Mutating a nanobody against a fungal ADF-H domain protein

The target, an ADF-H domain-containing protein from sordariomyceta: MLGCHHPSAMNGLDAPEIAAAYEAVRSDKDTTNWLLVSHAAGSGQKLTLSRTGSGGVAELSSALDDAQVQYGYARVEYANDKESRRVKFVLVVWIGEGTGVMRKARVSVESGDVKRALAHHSIAVTASDRADLDEGDLVARLRKVGGADYNGGRG

The starting nanobody: QVQLQESGGGLVQAGGSLRLSCAASRSIDPNLARNWYRQPPGMQRELVATILRSGRPVYADSVKGRFTISRDRARNTVYLQMNSLKPEDTGVYYCNAGKIPFISPGYPNYWGQGTQVTVSS

The site on the target includes a helix running through Pro16 to Ala24, a loop containing Lys29 to Thr32, and a strand from Leu49 to Gly53, with Trp34, Ser54 and Glu59 nearby. At the outset, the nanobody's Leu47, Leu52, Val58 and Ala60 lie against the helix, and its Arg56 forms a salt bridge with target Glu23.

All structures here are computed, as is every verdict on whether binding rises, falls or holds steady; nothing is measured. Each variant is built on and compared with the parent, the best design so far. Mutations are always in the nanobody, which is numbered sequentially rather than by an antibody scheme.

Is L52Y+F102S predicted to give the target a stronger partner than the parent? No, a much weaker one, with no reliable bound structure. In the parent, CDR2's Leu52 rests against Glu23 and Ala24 of the target helix, while CDR3's Phe102 makes no lasting contact. A tyrosine ring may be too large for that spot, though the two mutations cannot be separated.

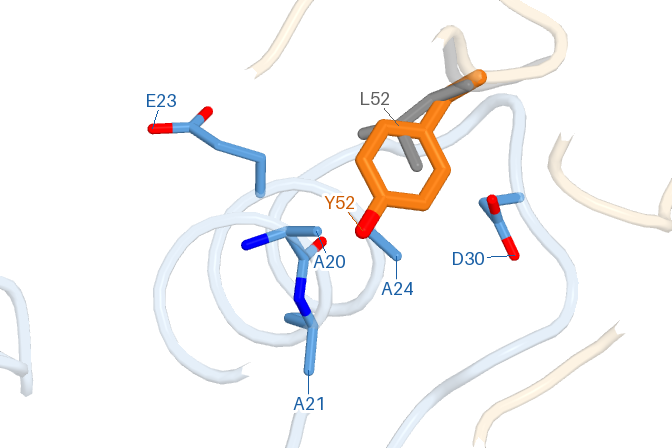
L52Y laid onto the parent's pose near target Glu23 and Ala24, with the old side chain gray, the new one orange and target residues blue. Here and below, any dashes link polar atoms that lie close in one sampled model; the discussion ignores those that don't recur across predictions.

Does the R53G+P101G variant represent an improvement in computed binding? Yes, a large one, and it becomes the parent. In CDR2, position 53 gives up a hydrogen bond to the backbone of target Lys29. In CDR3, Pro101's contacts with target Glu17 and Leu49 give way to a backbone-to-backbone hydrogen bond between Gly101 and target Thr52. The nanobody's Ile100 backbone also bonds to Thr52, and its Lys99 gains a salt bridge to target Asp30 and a hydrogen bond to target Thr31. Proline has no backbone NH and restricts the chain, so removing it plausibly lets CDR3 pair with the strand, although R53G may contribute too.

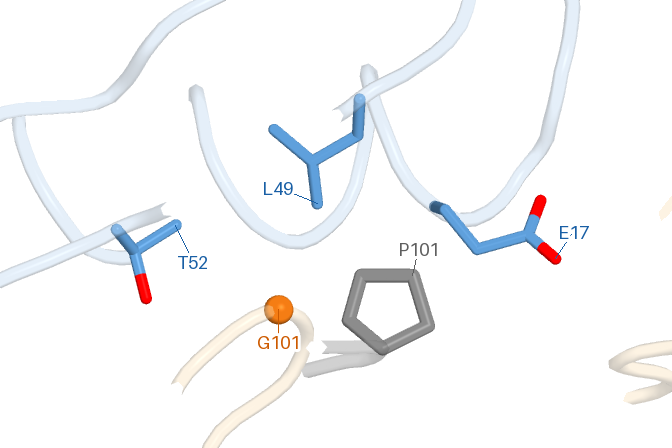
P101G with target Glu17, Leu49 and Thr52.

With respect to the target, is S54L+K99H predicted to improve on the parent? No, it is a long step backward, and the complex cannot be modelled with confidence. The nanobody's Ser54 only grazes target Ser27, but Lys99 bonds to target Asp30, Thr31 and Thr32. Histidine, shorter and mostly uncharged, probably cannot keep that salt bridge, and leucine may sit badly beside a polar loop.

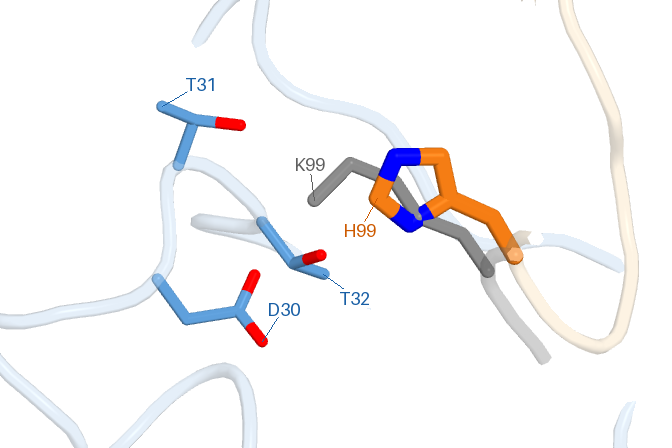
K99H laid onto the parent's pose, with target Asp30, Thr31 and Thr32.

Should we expect a stronger partner from R56K+G101N? No, a far weaker one, lacking any dependable pose. Lysine retains the charge that Arg56 offers target Glu23, so suspicion falls more on position 101. There the parent's glycine bonds to the backbone of target Thr52, and a polar asparagine might be awkward to bury near target Leu49.

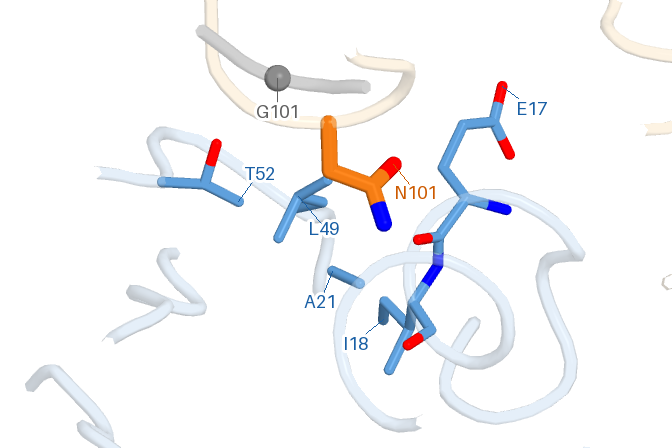
G101N laid onto the parent's pose, with target Glu17, Ala21, Leu49 and Thr52.

Does R56K+F102N improve modelled binding? Yes, and both mutations are carried forward. Lys56 keeps arginine's contact and salt bridge with target Glu23. Phe102, which in the parent lies against target Thr52 and Gly53, becomes an asparagine that still bonds to Thr52 through its backbone and adds a hydrogen bond to the backbone of target Ser50. A small polar side chain seems to suit this strand edge. The nanobody's Asn31 and Tyr107 also gain contacts, with target Lys29 and Ser54 respectively. Lysine's acceptability here further implicates Asn101 in the previous result.

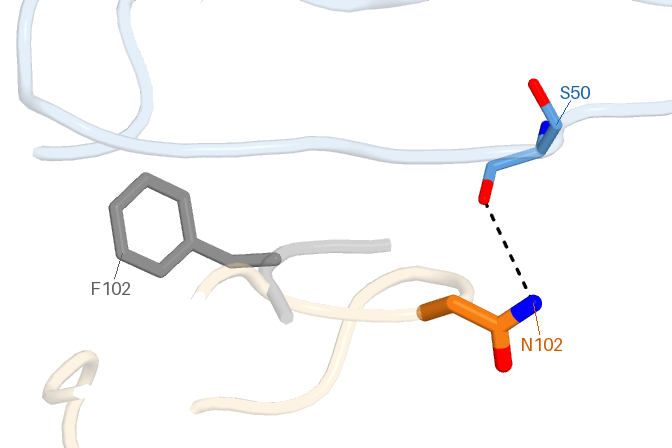
F102N near target Ser50, with the old binder laid onto the new pose.

Is L52M+I100L predicted to be an advance on the parent? No, it is a severe setback, with no trustworthy placement on the target. Leu52 covers target Glu23 and Ala24, while Ile100 touches target Ala20 and Ala21 and bonds through its backbone to Thr52. Both replacements remain hydrophobic and similar in size, so shape may matter, but the contacts do not explain so large a loss.

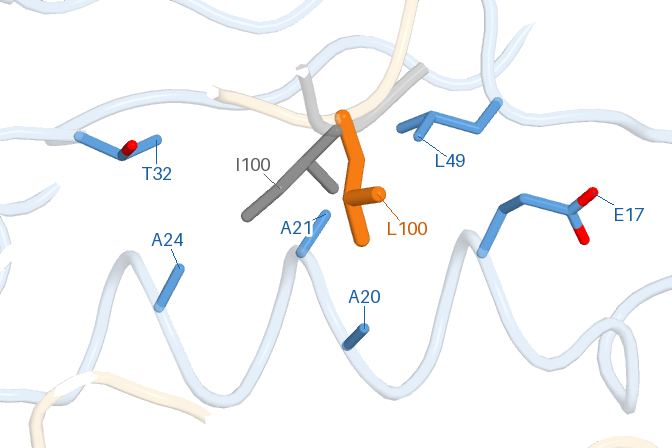
I100L with target Glu17, Ala20, Ala21 and Leu49.

Does N31H+N102I give the target a stronger partner in the prediction? No, a much weaker one. In CDR1, His31 still touches target Lys29 but loses asparagine's contact with target Asp30 and backbone bond with target Thr31. Ile102 leans on target Arg51 and forfeits the hydrogen bonds to Ser50 and Thr52. Polar links to both loop and strand disappear, and hydrophobic contact apparently fails to compensate.

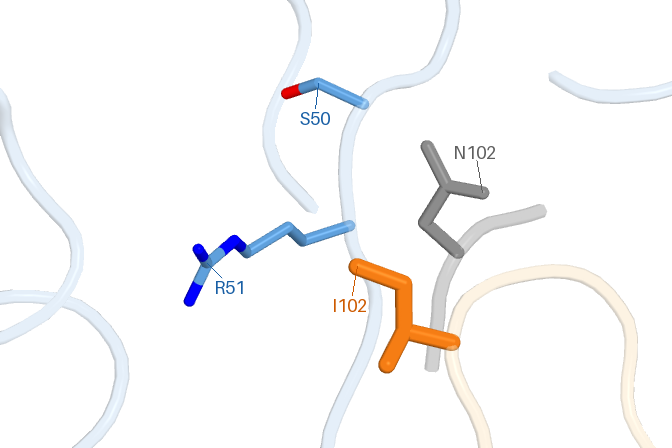
N102I with target Ser50 and Arg51.

Does the L52V+S54D+Y107F variant represent a gain in computed binding? No, a large regression: the nanobody adopts a different pose, in which none of these positions holds a steady contact. Valine is shorter than the leucine that meets the helix. Aspartate brings a negative charge where the nanobody's Ser54 backbone bonds to target Asp30, inviting repulsion. Phenylalanine lacks the hydroxyl that lets CDR3's Tyr107 hydrogen-bond to target Thr31 and Thr32. Any of these could contribute.

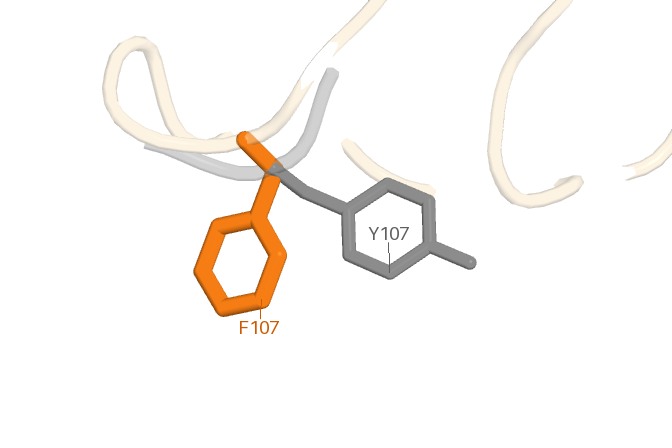
Y107F with the old binder laid onto the new pose and no target residue close enough to draw.

Against this target, is G53S+V58Y predicted to do better than the parent? No, far worse, and no convincing complex emerges. In CDR2, Gly53 bonds through its backbone to target Asp30, and Val58 sits against target Pro16 and Ala20. Serine might disturb a turn that depends on glycine's flexibility, and tyrosine could crowd the helix.

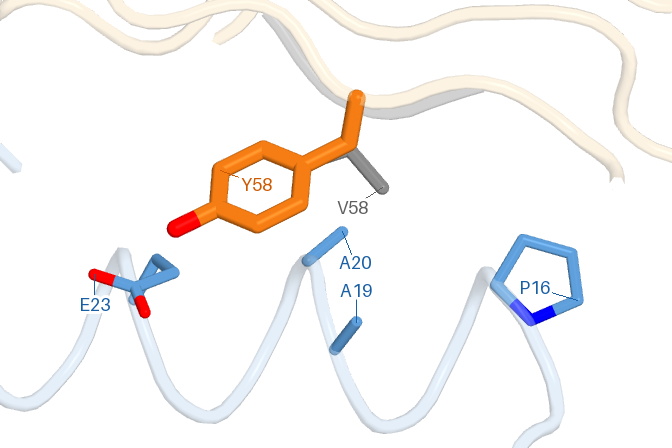
V58Y laid onto the parent's pose, with target Pro16, Ala19, Ala20 and Glu23.

Is L52I+V58S expected to make a stronger partner? No, a considerably weaker one, whose position on the target is unresolved. Both mutations face the helix. Isoleucine moves Leu52's branch closer to the backbone, and serine puts a hydroxyl where Val58 meets the nonpolar Pro16 and Ala20 of the target, probably loosening the fit.

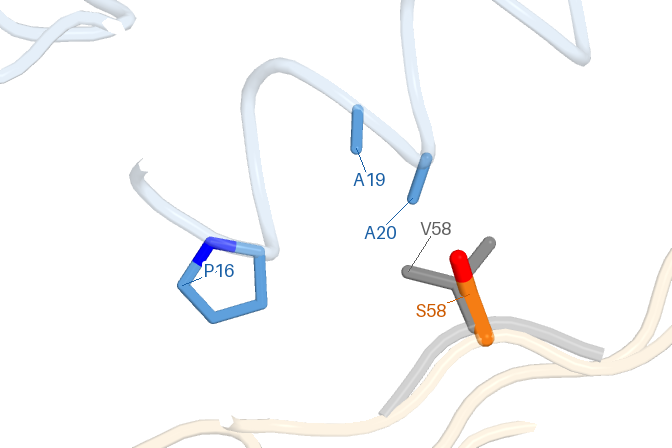
V58S laid onto the parent's pose, with target Pro16, Ala19 and Ala20.

Does T50F+G101F improve predicted binding? No, it regresses sharply, and the docking becomes uncertain. CDR2's Thr50 touches target Ala20, and Gly101 only brushes target Leu49 in this parent. Alanine's tiny side chain lets the partners approach closely, so there may be too little room for aromatic rings.

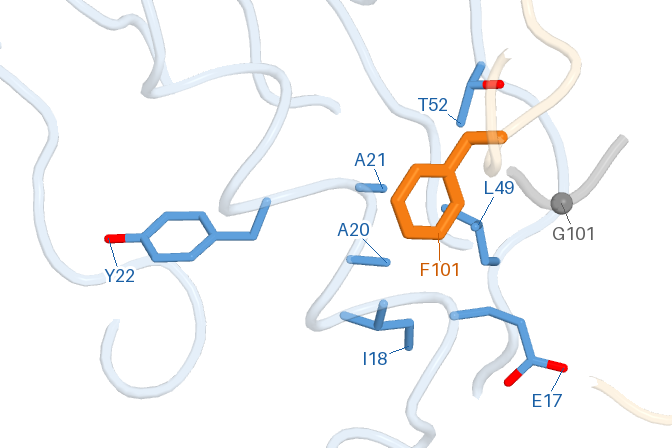
G101F laid onto the parent's pose, with target Glu17, Ala21, Leu49 and Thr52.

Is L52I+V58T predicted to be an improvement on the parent? No, it is a major step back, again without a credible pose. Threonine nearly matches valine's shape against target Pro16 and Ala20, yet does no evident good compared with serine. Either its hydroxyl is also unwelcome or the shared L52I spoils the fit against target Glu23 and Ala24.

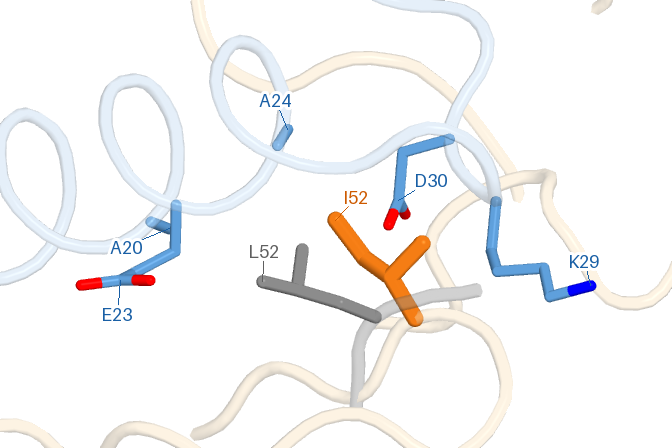
L52I laid onto the parent's pose, with target Ala20, Glu23 and Ala24.

Does N31T+K99N+Y107V offer the target a stronger partner, as modelled? Yes, a stronger one, and it takes over as parent. Lys99 has by now lost its steady contacts, and the shorter Asn99 hydrogen-bonds to target Thr31. The nanobody's new Thr31 touches that same residue, giving up Asn31's backbone bond and its contacts with target Lys29 and Asp30. Val107 sheds tyrosine's hydrogen bonds and only skims target Ser54, to which the nanobody's Ser104 now bonds. Smaller side chains may let CDR3 settle better, but with so much lost the contacts explain the gain only partly.

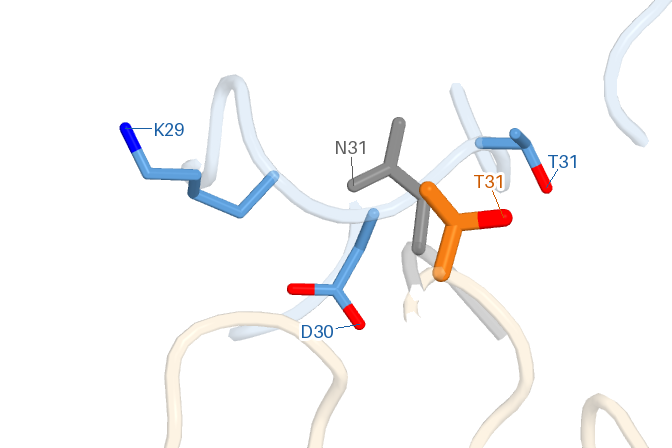
N31T with target Lys29, Asp30 and Thr31.

Does the I100V+G101L variant represent an improvement in computed binding? No, it is about equal, so the parent stays. Val100 keeps isoleucine's contact with target Glu17 and backbone bond to target Thr52. Leu101 preserves the pairing with Thr52 and adds contact with target Leu49 and Ser50. Glycine is therefore not essential at 101: a flexible hydrophobic side chain can fit, at least beside the smaller Val100.

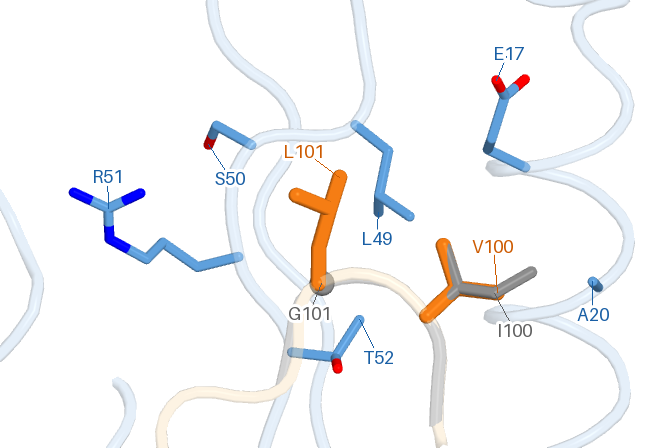
I100V and G101L with target Glu17, Leu49, Ser50 and Thr52.

With respect to the target, is S54K+I103P predicted to surpass the parent? No, it falls far behind, with no well-defined complex. CDR3's Ile103 lies against target Trp34 and Arg51 and pairs its backbone with Thr52; proline, lacking an NH, would probably break that pairing. Lysine also puts a positive charge where the nanobody's Ser54 touches target Lys29.

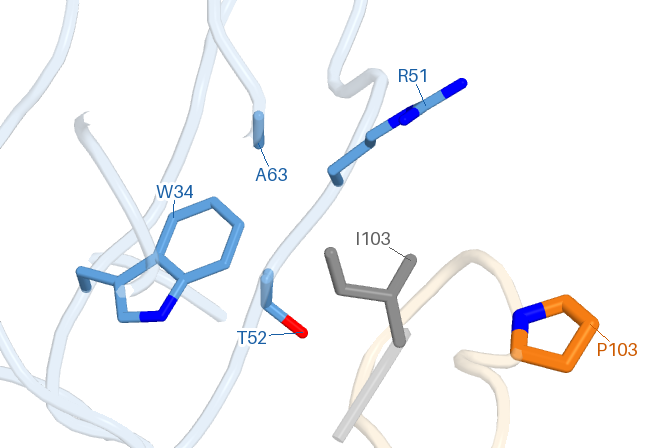
I103P laid onto the parent's pose, with target Trp34, Arg51 and Thr52.

Should L52I+K56R+S104I be expected to make a stronger partner? No, a much weaker one, in a different pose. Ile52 moves from target Glu23 and Ala24 to Ala20, Ala21 and Leu49, and the salt bridge from position 56 switches from Glu23 to Asp30. Ile104 cannot make serine's hydrogen bonds to target Ser54 and Glu59, and lies against target Thr48 and Ser50 instead. Arginine serves at 56 in earlier parents, so the isoleucines are the likelier causes.

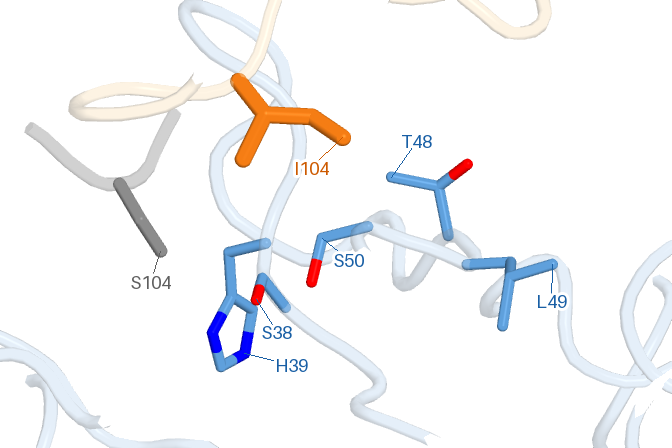
S104I near target Thr48, Leu49 and Ser50, with the old binder laid onto the new pose.

Does S54N+N102V+I103M improve modelled binding? No, the loss is large and the pose shifts. Asn54 still touches target Lys29, but both it and the nanobody's Gly53 lose their backbone bonds to target Asp30. Val102 hardly reaches target Thr52, and Met103 keeps none of isoleucine's hold on Trp34, Arg51 or Thr52. The nanobody's Thr31 and Val58 also slip from target Thr31 and Pro16, suggesting that the parts of this interface depend on one another.

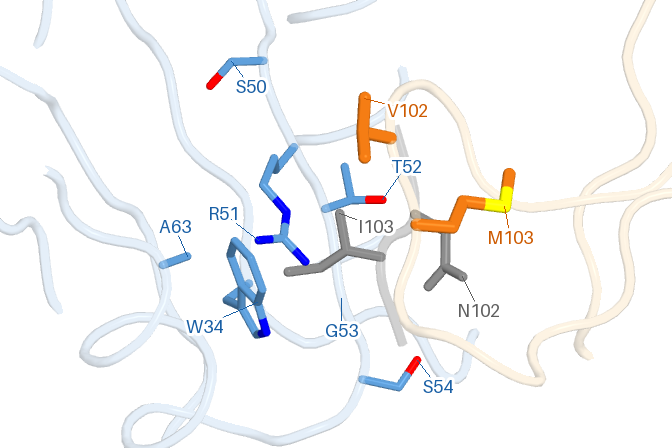
N102V and I103M with target Trp34, Ser50, Arg51 and Thr52.

Is L52W+G101Y predicted to improve on the parent? No, it is far inferior, and no reliable pose is found. Large rings replace Leu52, against target Glu23 and Ala24, and Gly101, paired with target Thr52. Crowding is a reasonable inference, consistent with the other variants carrying aromatics at these positions.

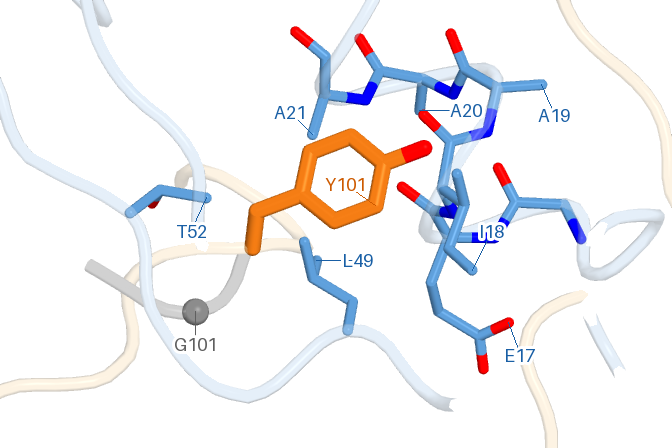
G101Y laid onto the parent's pose, with target Glu17, Ala21, Leu49 and Thr52.

The best design overall is thus N31T+R53G+R56K+K99N+P101G+F102N+Y107V, predicted to bind far better than the starting nanobody and modelled with a confident interface.

Its sequence: QVQLQESGGGLVQAGGSLRLSCAASRSIDPTLARNWYRQPPGMQRELVATILGSGKPVYADSVKGRFTISRDRARNTVYLQMNSLKPEDTGVYYCNAGNIGNISPGVPNYWGQGTQVTVSS

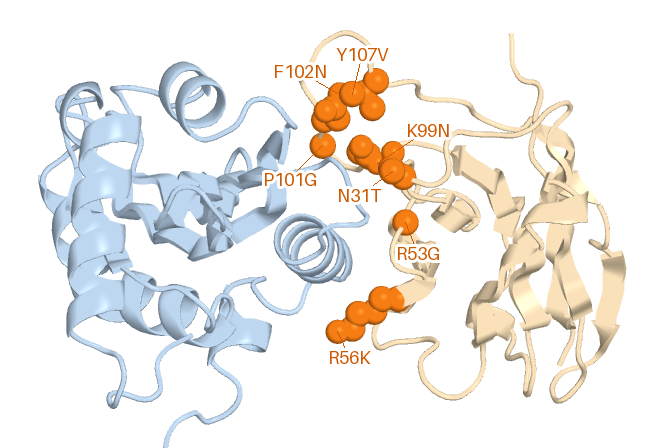
The whole final complex, with the target pale blue, the nanobody pale orange and side chains that differ from the start as orange spheres.

What does this target want from a binder? Along its strand, the predictions favor a CDR3 whose backbone at 100 to 103 can hydrogen-bond to target Thr52. That goes with isoleucine or valine at 100, glycine or leucine at 101, asparagine at 102, Ile103 against target Trp34 and Arg51, and a small hydroxyl at 104 for target Ser54 and Glu59.

On the helix they favor compact, mostly nonpolar side chains, namely the nanobody's Leu47, Thr50, Leu52, Val58 and Ala60, plus a positive charge at 56 for target Glu23. At the loop they favor the nanobody's Gly53 and Ser54, whose backbones reach target Asp30, and short polar residues at 31 and 99 for target Thr31.

Since no mutation is tested alone, the warnings are inferences. The predictions disfavor proline at 101 or 103, aromatic rings at 50, 52, 58 or 101, asparagine at 101, and branched hydrophobic residues at 102 or 104. Every variant that replaces the nanobody's Leu52, Ser54 or Val58 fares much worse in the models, even when the substitution looks conservative.